Engineer: The target is a JAB domain-containing protein from Candidatus Marsarchaeota: MHRWKSARSSTLTPKHTHYISLATWLVVDKKILSVTIDEEALGFLFGYAREVYPREAIVALRGRIHKHGEVEVTETILPFKRVEGHGFSTWAHMGVVDSRLVGSGHSHPSGVLYPSDEDMLNFAGAVMLIVGPPYSSERDAAFYDRSRQRIPFNVRWRNPERKFVFKDSEEQN

The starting design is a 73-residue minibinder: STSPARYMLEIVKSIVDDIGKLKKLSKKELEIVEDTIDRRVSFYENKKNLSGDEKSYLKEYKKLRKKFRKFLQ

Folding the sequences together gives this model.
């Protein structure tokens, strides 16, 4: 099964990527009211977290921050490029961050979906996504803002059959 | 797999270790970087029983703080 790979399309190389400074990304000062995450993006992190278990998976989240406090997460990507065993980020080396970077995500192998003090210390972007075992549904994920407050979220499904199953979760909006 | 703590350290290091990047930052952005470093130093200094990784992070943040403060002078 290749679920986690389906979130990594060739669209990761857009022609007109806008960049912001790393300092600006360290402190995104926007009130975030909700998140919509594409199923492929969440699926990528779930698959990656399963592959590296019991180690933590960490990803960068790409999408958009809308002016009314909604965050879209459309892609989940690896935050560092490995070259011959070196794990330094190409983005950090360039001194800029893709303006579509909206936050980070990581797994808690323990299954605890609450961020630690250290997680909050290392919060970057607008939102933090935490996932835990069994990495199989939206109840295995949580989003947090910079104040450690849980943000309501929903999954955007591409398959109508998954939309039917998702329907019960939408009543939580 | 890189931890969120290591990821943040690498971000801050990439900013502070490049004088050209530092010169491009606004006064507000420089204050953000200084606060980011100072908060990490304070967090690890006030924590009992640091792990080997956490001891390394503290050491690196102190080096970055010294370098950054020298730039600000």
């Amino acid at each position: 099964m290749h679920r986690w790979k389906s979130a990594r399309s060739s669209t990761l190389t857009p022609k007109h990527t806008h960049y912001i400074s790393l300092a600006t990304w360290l402190v995104v000062d926007k009130k975030i009211l909700s998140v919509t995450i594409d199923e492929e993006a969440l699926g990528f992190l779930f698959g990656y977290a399963r592959e590296v278990y019991p180690r933590e998976a960490i990803v960068a989240l790409r999408g958009r921050i809308h002016k009314h406090g909604e965050v879209e997460v459309t892609e989940t990507i690896l935050p560092f490029k490995r070259v011959e065993g070196h794990g330094f980020s190409t983005w950090a080396h360039m001194g800029v961050v893709d303006s579509r970077l909206v936050g980070s995500g990581h797994s808690h192998p323990s299954g605890v979906l609450y961020p630690s003090d250290e997680d909050m210390l290392n919060f970057a972007g607008a939102v933090m996504l935490i996932v835990g075992p069994p990495y199989s549904s939206e109840r295995d994920a949580a989003f947090y803002d910079r104040s450690r407050q849980r943000i309501p979220f929903n999954v955007r499904w591409r398959n109508p059959e998954r939309k039917f199953v998702f329907k019960d979760s939408e009543e939580q909006n | 797999s890189t931890s969120p703590a290591r990821y943040m350290l690498e971000i801050v290091k990439s900013i502070v270790d490049d004088i050209g990047k530092l010169k491009k930052l606004s006064k507000k952005e420089l204050e953000i970087v200084e606060d980011t470093i100072d908060r990490r130093v304070s967090f690890y200094e006030n924590k009992k029983n640091l792990s080997g990784d956490e001891k390394s992070y503290l050491k690196e943040y102190k080096k970055l703080r010294k370098k950054f403060r020298k730039f600000l002078q």

Where does it sit?

Analyst: Its first helix lies across the target's hydrophobic Leu22, Trp25, Leu26, Ile58 and Pro79. Its third helix meets target Thr24, Val27, Glu118 and Leu121. All structures and binding changes here are computed predictions, not measurements.

Engineer: Taking the best design so far as the reference, what is expected from the binder replacements Ser1Asn and Ile32Thr?

Analyst: Binding is likely comparable, so the start remains the reference. Binder position 1 has no stable contact either way. Threonine, branched like isoleucine, still rests against target Val27.

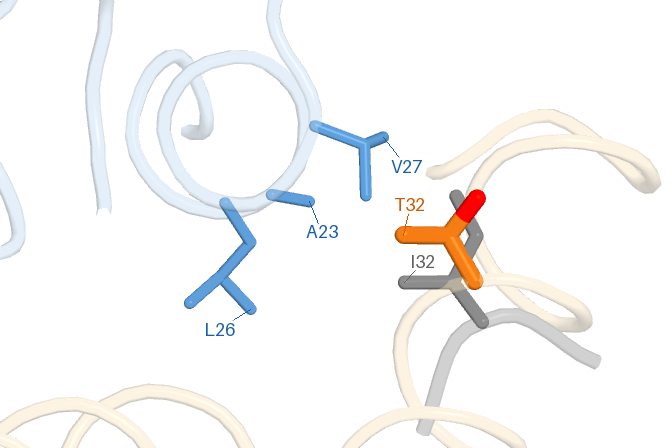
Ile32Thr near target Ala23, Leu26 and Val27, with the old side chain gray, the new one orange and target residues blue. In every panel, a dashed line is a polar contact in that particular model; the text follows the consensus of the predictions, so the two can differ.

Engineer: Is Met8Arg with Tyr57Leu bad news for binding?

Analyst: Yes, predicted binding falls, and neither is kept. Binder Met8 lies against target Leu26 and Asn122, while binder Tyr57 grazes target Glu118. The variant cannot be placed reliably. A charge beside that leucine may be costly, but either replacement could be responsible.

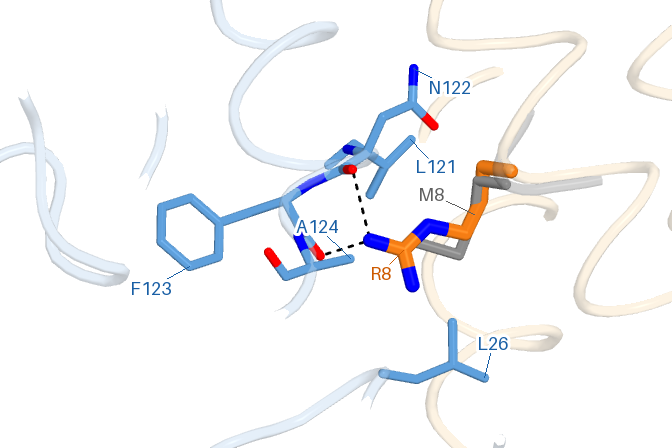
Met8Arg near target Leu26, Leu121 and Asn122.

Engineer: How would Thr2Asn with Tyr7Phe change engagement with the target?

Analyst: It greatly strengthens predicted engagement, and both enter the reference. Binder Phe7 keeps tyrosine's contacts with target Trp25, Ile58 and Pro79 and adds Phe80 and Phe88. Binder position 2 trades a faint touch on target Ile58 for packing against Phe80. Binder Arg6, Ile11 and Ile15 also gain contacts. Removing the hydroxyl plausibly suits this hydrophobic patch, though the two replacements' effects cannot be separated.

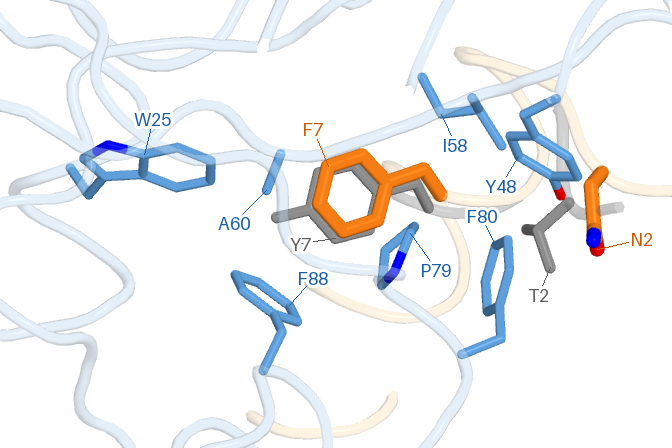
Tyr7Phe and Thr2Asn with target Trp25, Ile58, Pro79, Phe80 and Phe88.

Engineer: True or false: Lys24Asp would boost affinity.

Analyst: False; predicted affinity stays about level, and the reference stands. Binder Lys24 has no lasting partner and aspartate only brushes target Met1, which may be why reversing the charge matters little.

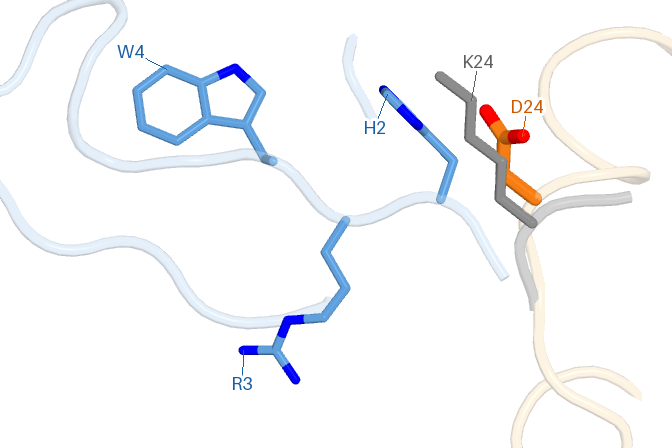
Lys24Asp with target His2, Arg3 and Trp4.

Engineer: Would Arg6Met hurt the binder's grip?

Analyst: Yes, it is expected to weaken binding, so Arg6 stays. Both side chains lie against target Phe80, but their neighbours change partners. Binder Asn2 leaves Phe80 for a hydrogen bond to target Tyr48, and binder Phe7 gains target Ser104. Binder Phe7 and Ile11 both lose target Phe88, a loss that may outweigh the gains.

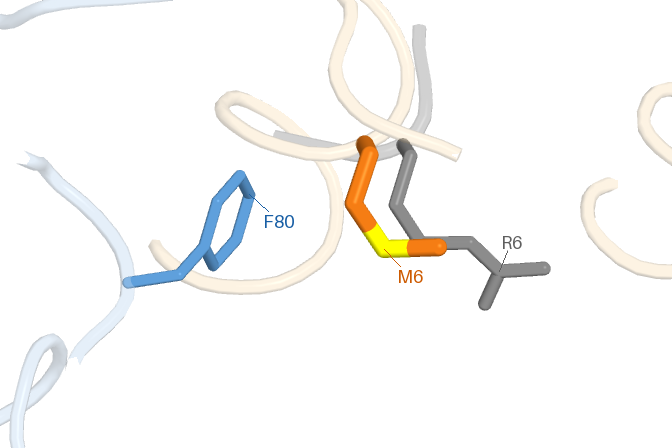
Arg6Met beside target Phe80.

Engineer: What is the expected outcome of Ala5Leu with Glu10Arg?

Analyst: Binding is likely much impaired, and both are dropped. Binder Ala5 sits against target Glu118, and binder Glu10 against target Phe80. Leucine might crowd a space that fits alanine, but the variant has no dependable pose, and arginine could also contribute.

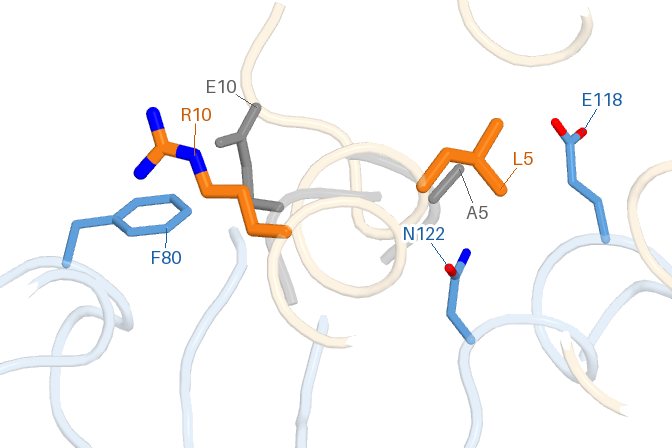
Ala5Leu and Glu10Arg with target Phe80, Glu118 and Asn122.

Engineer: Is Val33Leu with Arg39Ala bad news?

Analyst: Yes, predicted binding drops sharply, so the reference holds. Binder position 33 loses its slight touch on target Ala23, while position 39 still skims target Leu121. Farther away, binder Phe7 loses target Phe88, and binder Ile11 loses target Trp25 and Leu26. Despite gains elsewhere, the pair may unsettle the first helix.

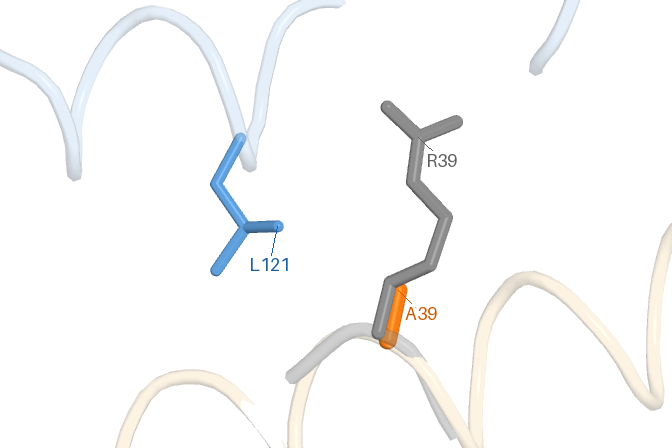
Arg39Ala beside target Leu121.

Engineer: How would Lys21Tyr with Lys24Gln change engagement?

Analyst: It weakens modelled engagement, and neither carries forward. Binder Lys21 hydrogen-bonds to the backbone of target His93 and contacts Met94; tyrosine bonds to the backbone of target Ala23 instead. Binder Gln24 just reaches target Ser10. The binder shifts, its Ile11 losing target Leu26 and its Ile15 losing target Ala23, which may explain the decline.

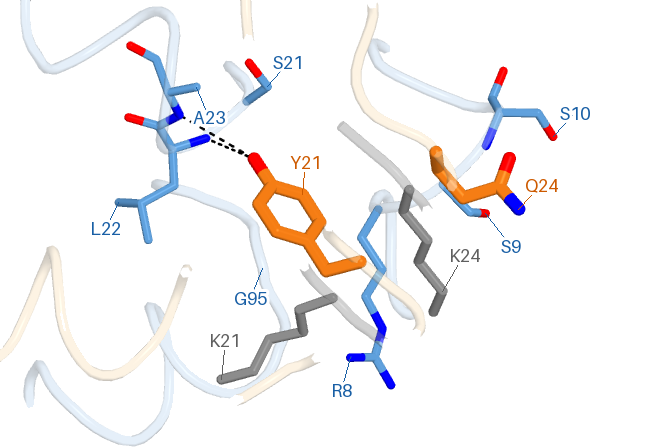
Lys21Tyr and Lys24Gln with target Ser10, Leu22, Ala23 and Gly95.

Engineer: True or false: Glu54Gln would raise affinity.

Analyst: True, predicted affinity goes up, and this variant becomes the reference. Binder Glu54 puts a negative charge near target Glu118. Glutamine is similar in size but neutral, and its amide donates a hydrogen bond to Glu118, apparently turning repulsion into attraction.

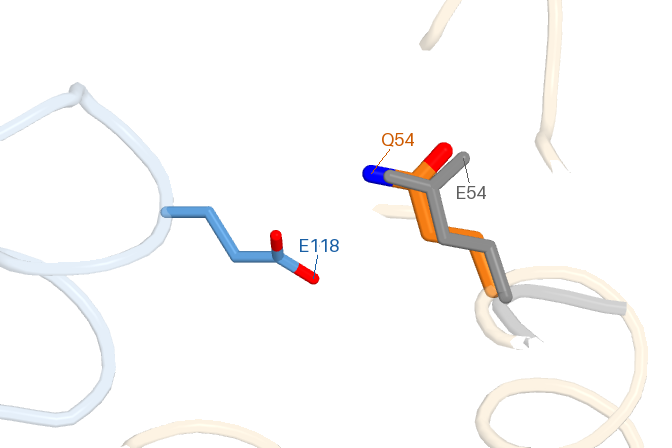
Glu54Gln beside target Glu118.

Engineer: Would Arg39Ile hurt the grip?

Analyst: Yes, computed binding weakens, so Arg39 remains. Either residue only grazes target Leu121, and binder Phe7 gains target Ser104. These contacts do not explain the loss.

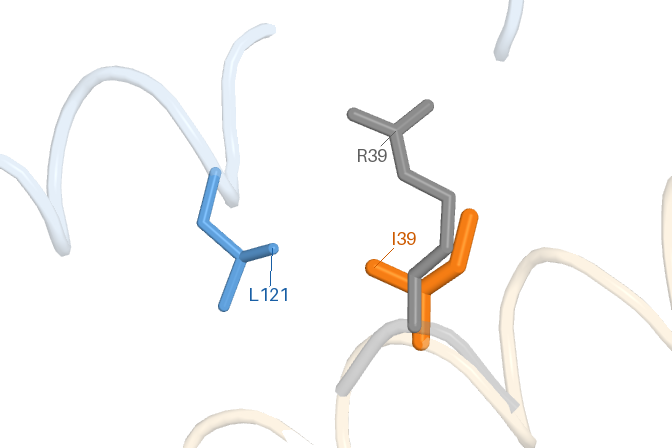
Arg39Ile beside target Leu121.

Engineer: Give the expected outcome of Pro4Asp with Ile11Met.

Analyst: Binding is likely far poorer, and neither is kept. Binder Asp4 retains proline's contacts with target Ile58 and His106 and hydrogen-bonds to the histidine, but sits near the like charge of target Asp119. Binder position 11 loses target Leu22, and binder Asn2 and Arg6 lose target Phe80. Repulsion and lost packing could both contribute.

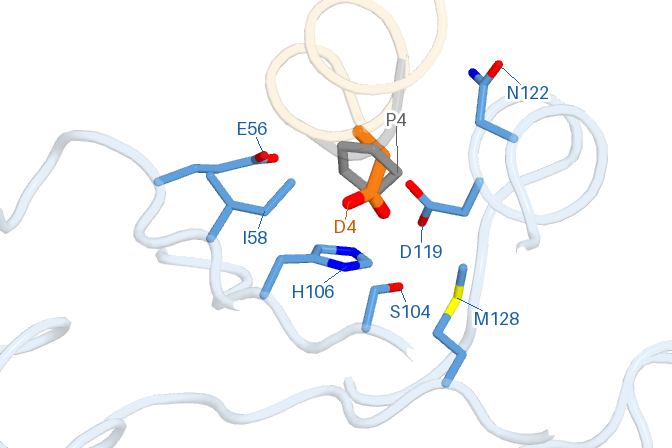
Pro4Asp with target Ile58, His106 and Asp119.

Engineer: Is Lys27Asp with Arg40Ala bad news?

Analyst: No, it is good news for predicted binding, and both join the reference. Binder position 27 has no steady partner before or after. Binder Arg40 lies against target Leu121 and hydrogen-bonds to its backbone, whereas alanine scarcely reaches it. Meanwhile binder Ile32 gains target Leu26. A smaller side chain may let the helix settle, or the reduced positive charge may help; neither replacement is tested alone.

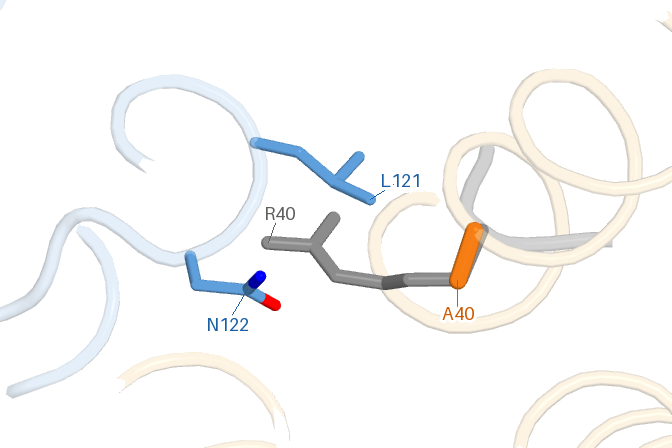
Arg40Ala near target Leu121 and Asn122.

Engineer: How would Pro4Asp with Ala5Glu alter engagement?

Analyst: It severely weakens predicted engagement, so the reference is unchanged. Binder Pro4 rests on target Ile58 and His106, and binder Ala5 on target Glu118. No trustworthy pose emerges for the variant, but new acids near target Glu118 and Asp119 would plausibly be repelled.

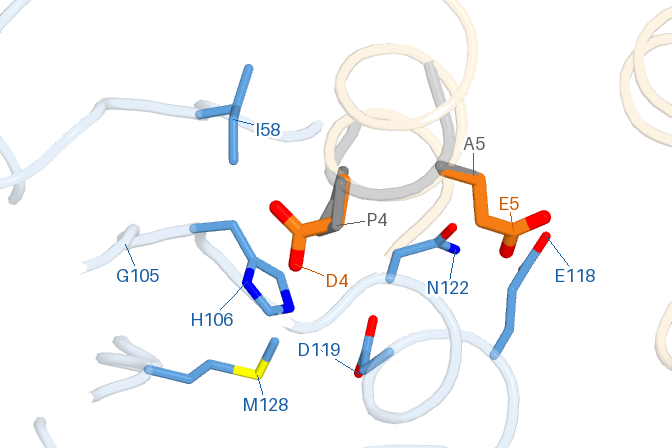
Pro4Asp and Ala5Glu laid onto the earlier design's pose, with target Ile58, His106, Glu118 and Asp119.

Engineer: True or false: Ile11Phe with Ile15Leu would boost affinity.

Analyst: False; predicted affinity goes down, and both isoleucines stay. Binder Phe11 keeps target Leu22 and Leu26 but exchanges Phe88 for Trp25, Trp91 and Val97. Binder Leu15 keeps target Leu22 and swaps Ala23 for Gly95. The binder moves, its Phe7 losing target Phe88 and its Glu29 losing a hydrogen bond to target Thr24. The new shapes seem to make contacts at the expense of the overall fit.

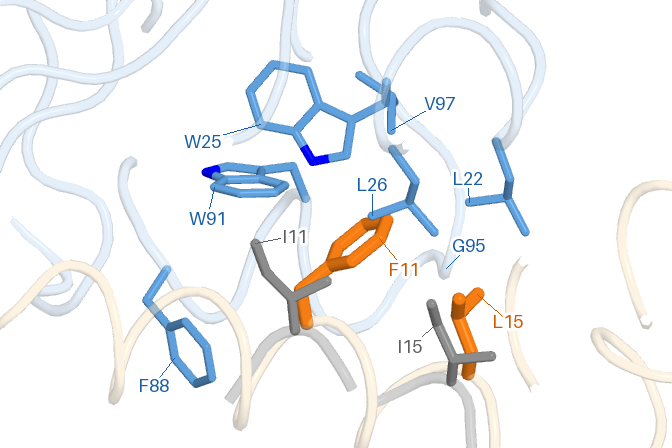
Ile11Phe and Ile15Leu with target Leu22, Trp25, Leu26, Phe88 and Trp91.

Engineer: Would Phe43Gln with Tyr61His hurt the grip?

Analyst: Yes, expected binding is far weaker, and both are dropped. Binder Phe43 covers target Asp117, Glu118 and Leu121, while binder Tyr61 only brushes target Asn122. The variant's placement is uncertain. Losing phenylalanine's broad nonpolar face is a plausible cause, though the histidine may matter too.

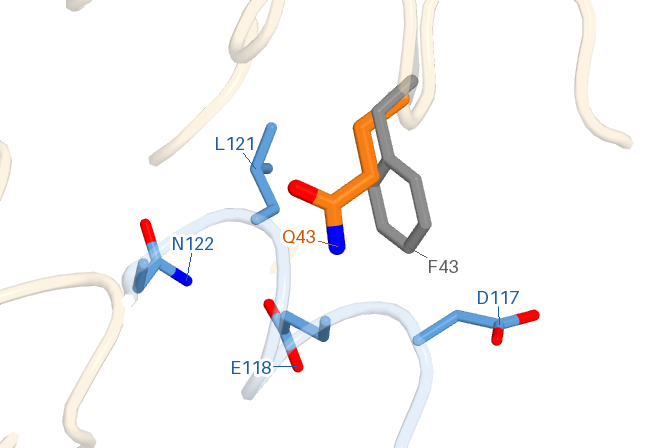
Phe43Gln laid onto the earlier design's pose, with target Asp117, Glu118 and Leu121.

Engineer: Which design ranks highest overall?

Analyst: The one carrying Thr2Asn, Tyr7Phe, Lys27Asp, Arg40Ala and Glu54Gln, which has a confidently modelled interface and far better predicted binding than the start: SNSPARFMLEIVKSIVDDIGKLKKLSDKELEIVEDTIDRAVSFYENKKNLSGDQKSYLKEYKKLRKKFRKFLQ

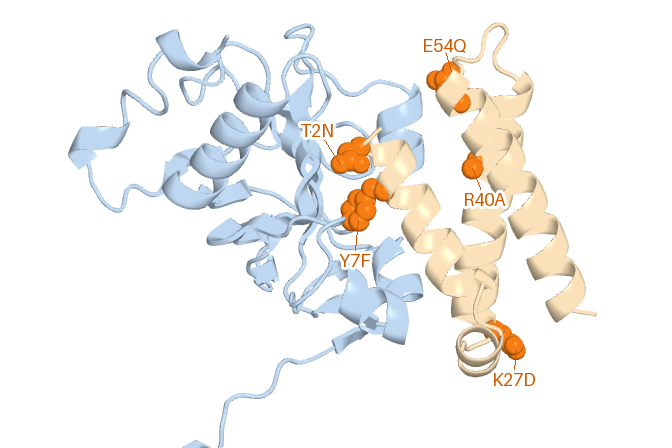
The final complex, with the target pale blue, the binder pale orange and side chains that differ from the start as orange spheres.

Engineer: What does this target want from a binder?

Analyst: The predictions favor a closely fitted hydrophobic face on the first helix. That means phenylalanine at binder position 7 among target Trp25, Phe80 and Phe88, with methionine at 8 and isoleucines at 11 and 15 along the patch around target Leu22 and Leu26. Binder Arg6 against target Phe80 and hydrogen bonds from binder Lys21 and Glu29 flank that face.

Around the target's acidic Asp117 to Asp119, they favor uncharged binder residues: compact Pro4 and Ala5, aromatic Phe43, and the hydrogen-bond donors Tyr44 and Gln54. Binder Arg39 is worth keeping despite its slight contact, while position 40 can be small, at least alongside Asp27.

Many of these preferences rest on paired replacements. With that limit, the predictions argue against acids facing the target's acidic stretch, added bulk or charge on the first helix's packed face, and changes that pull binder Phe7 and Ile11 away from their hydrophobic partners.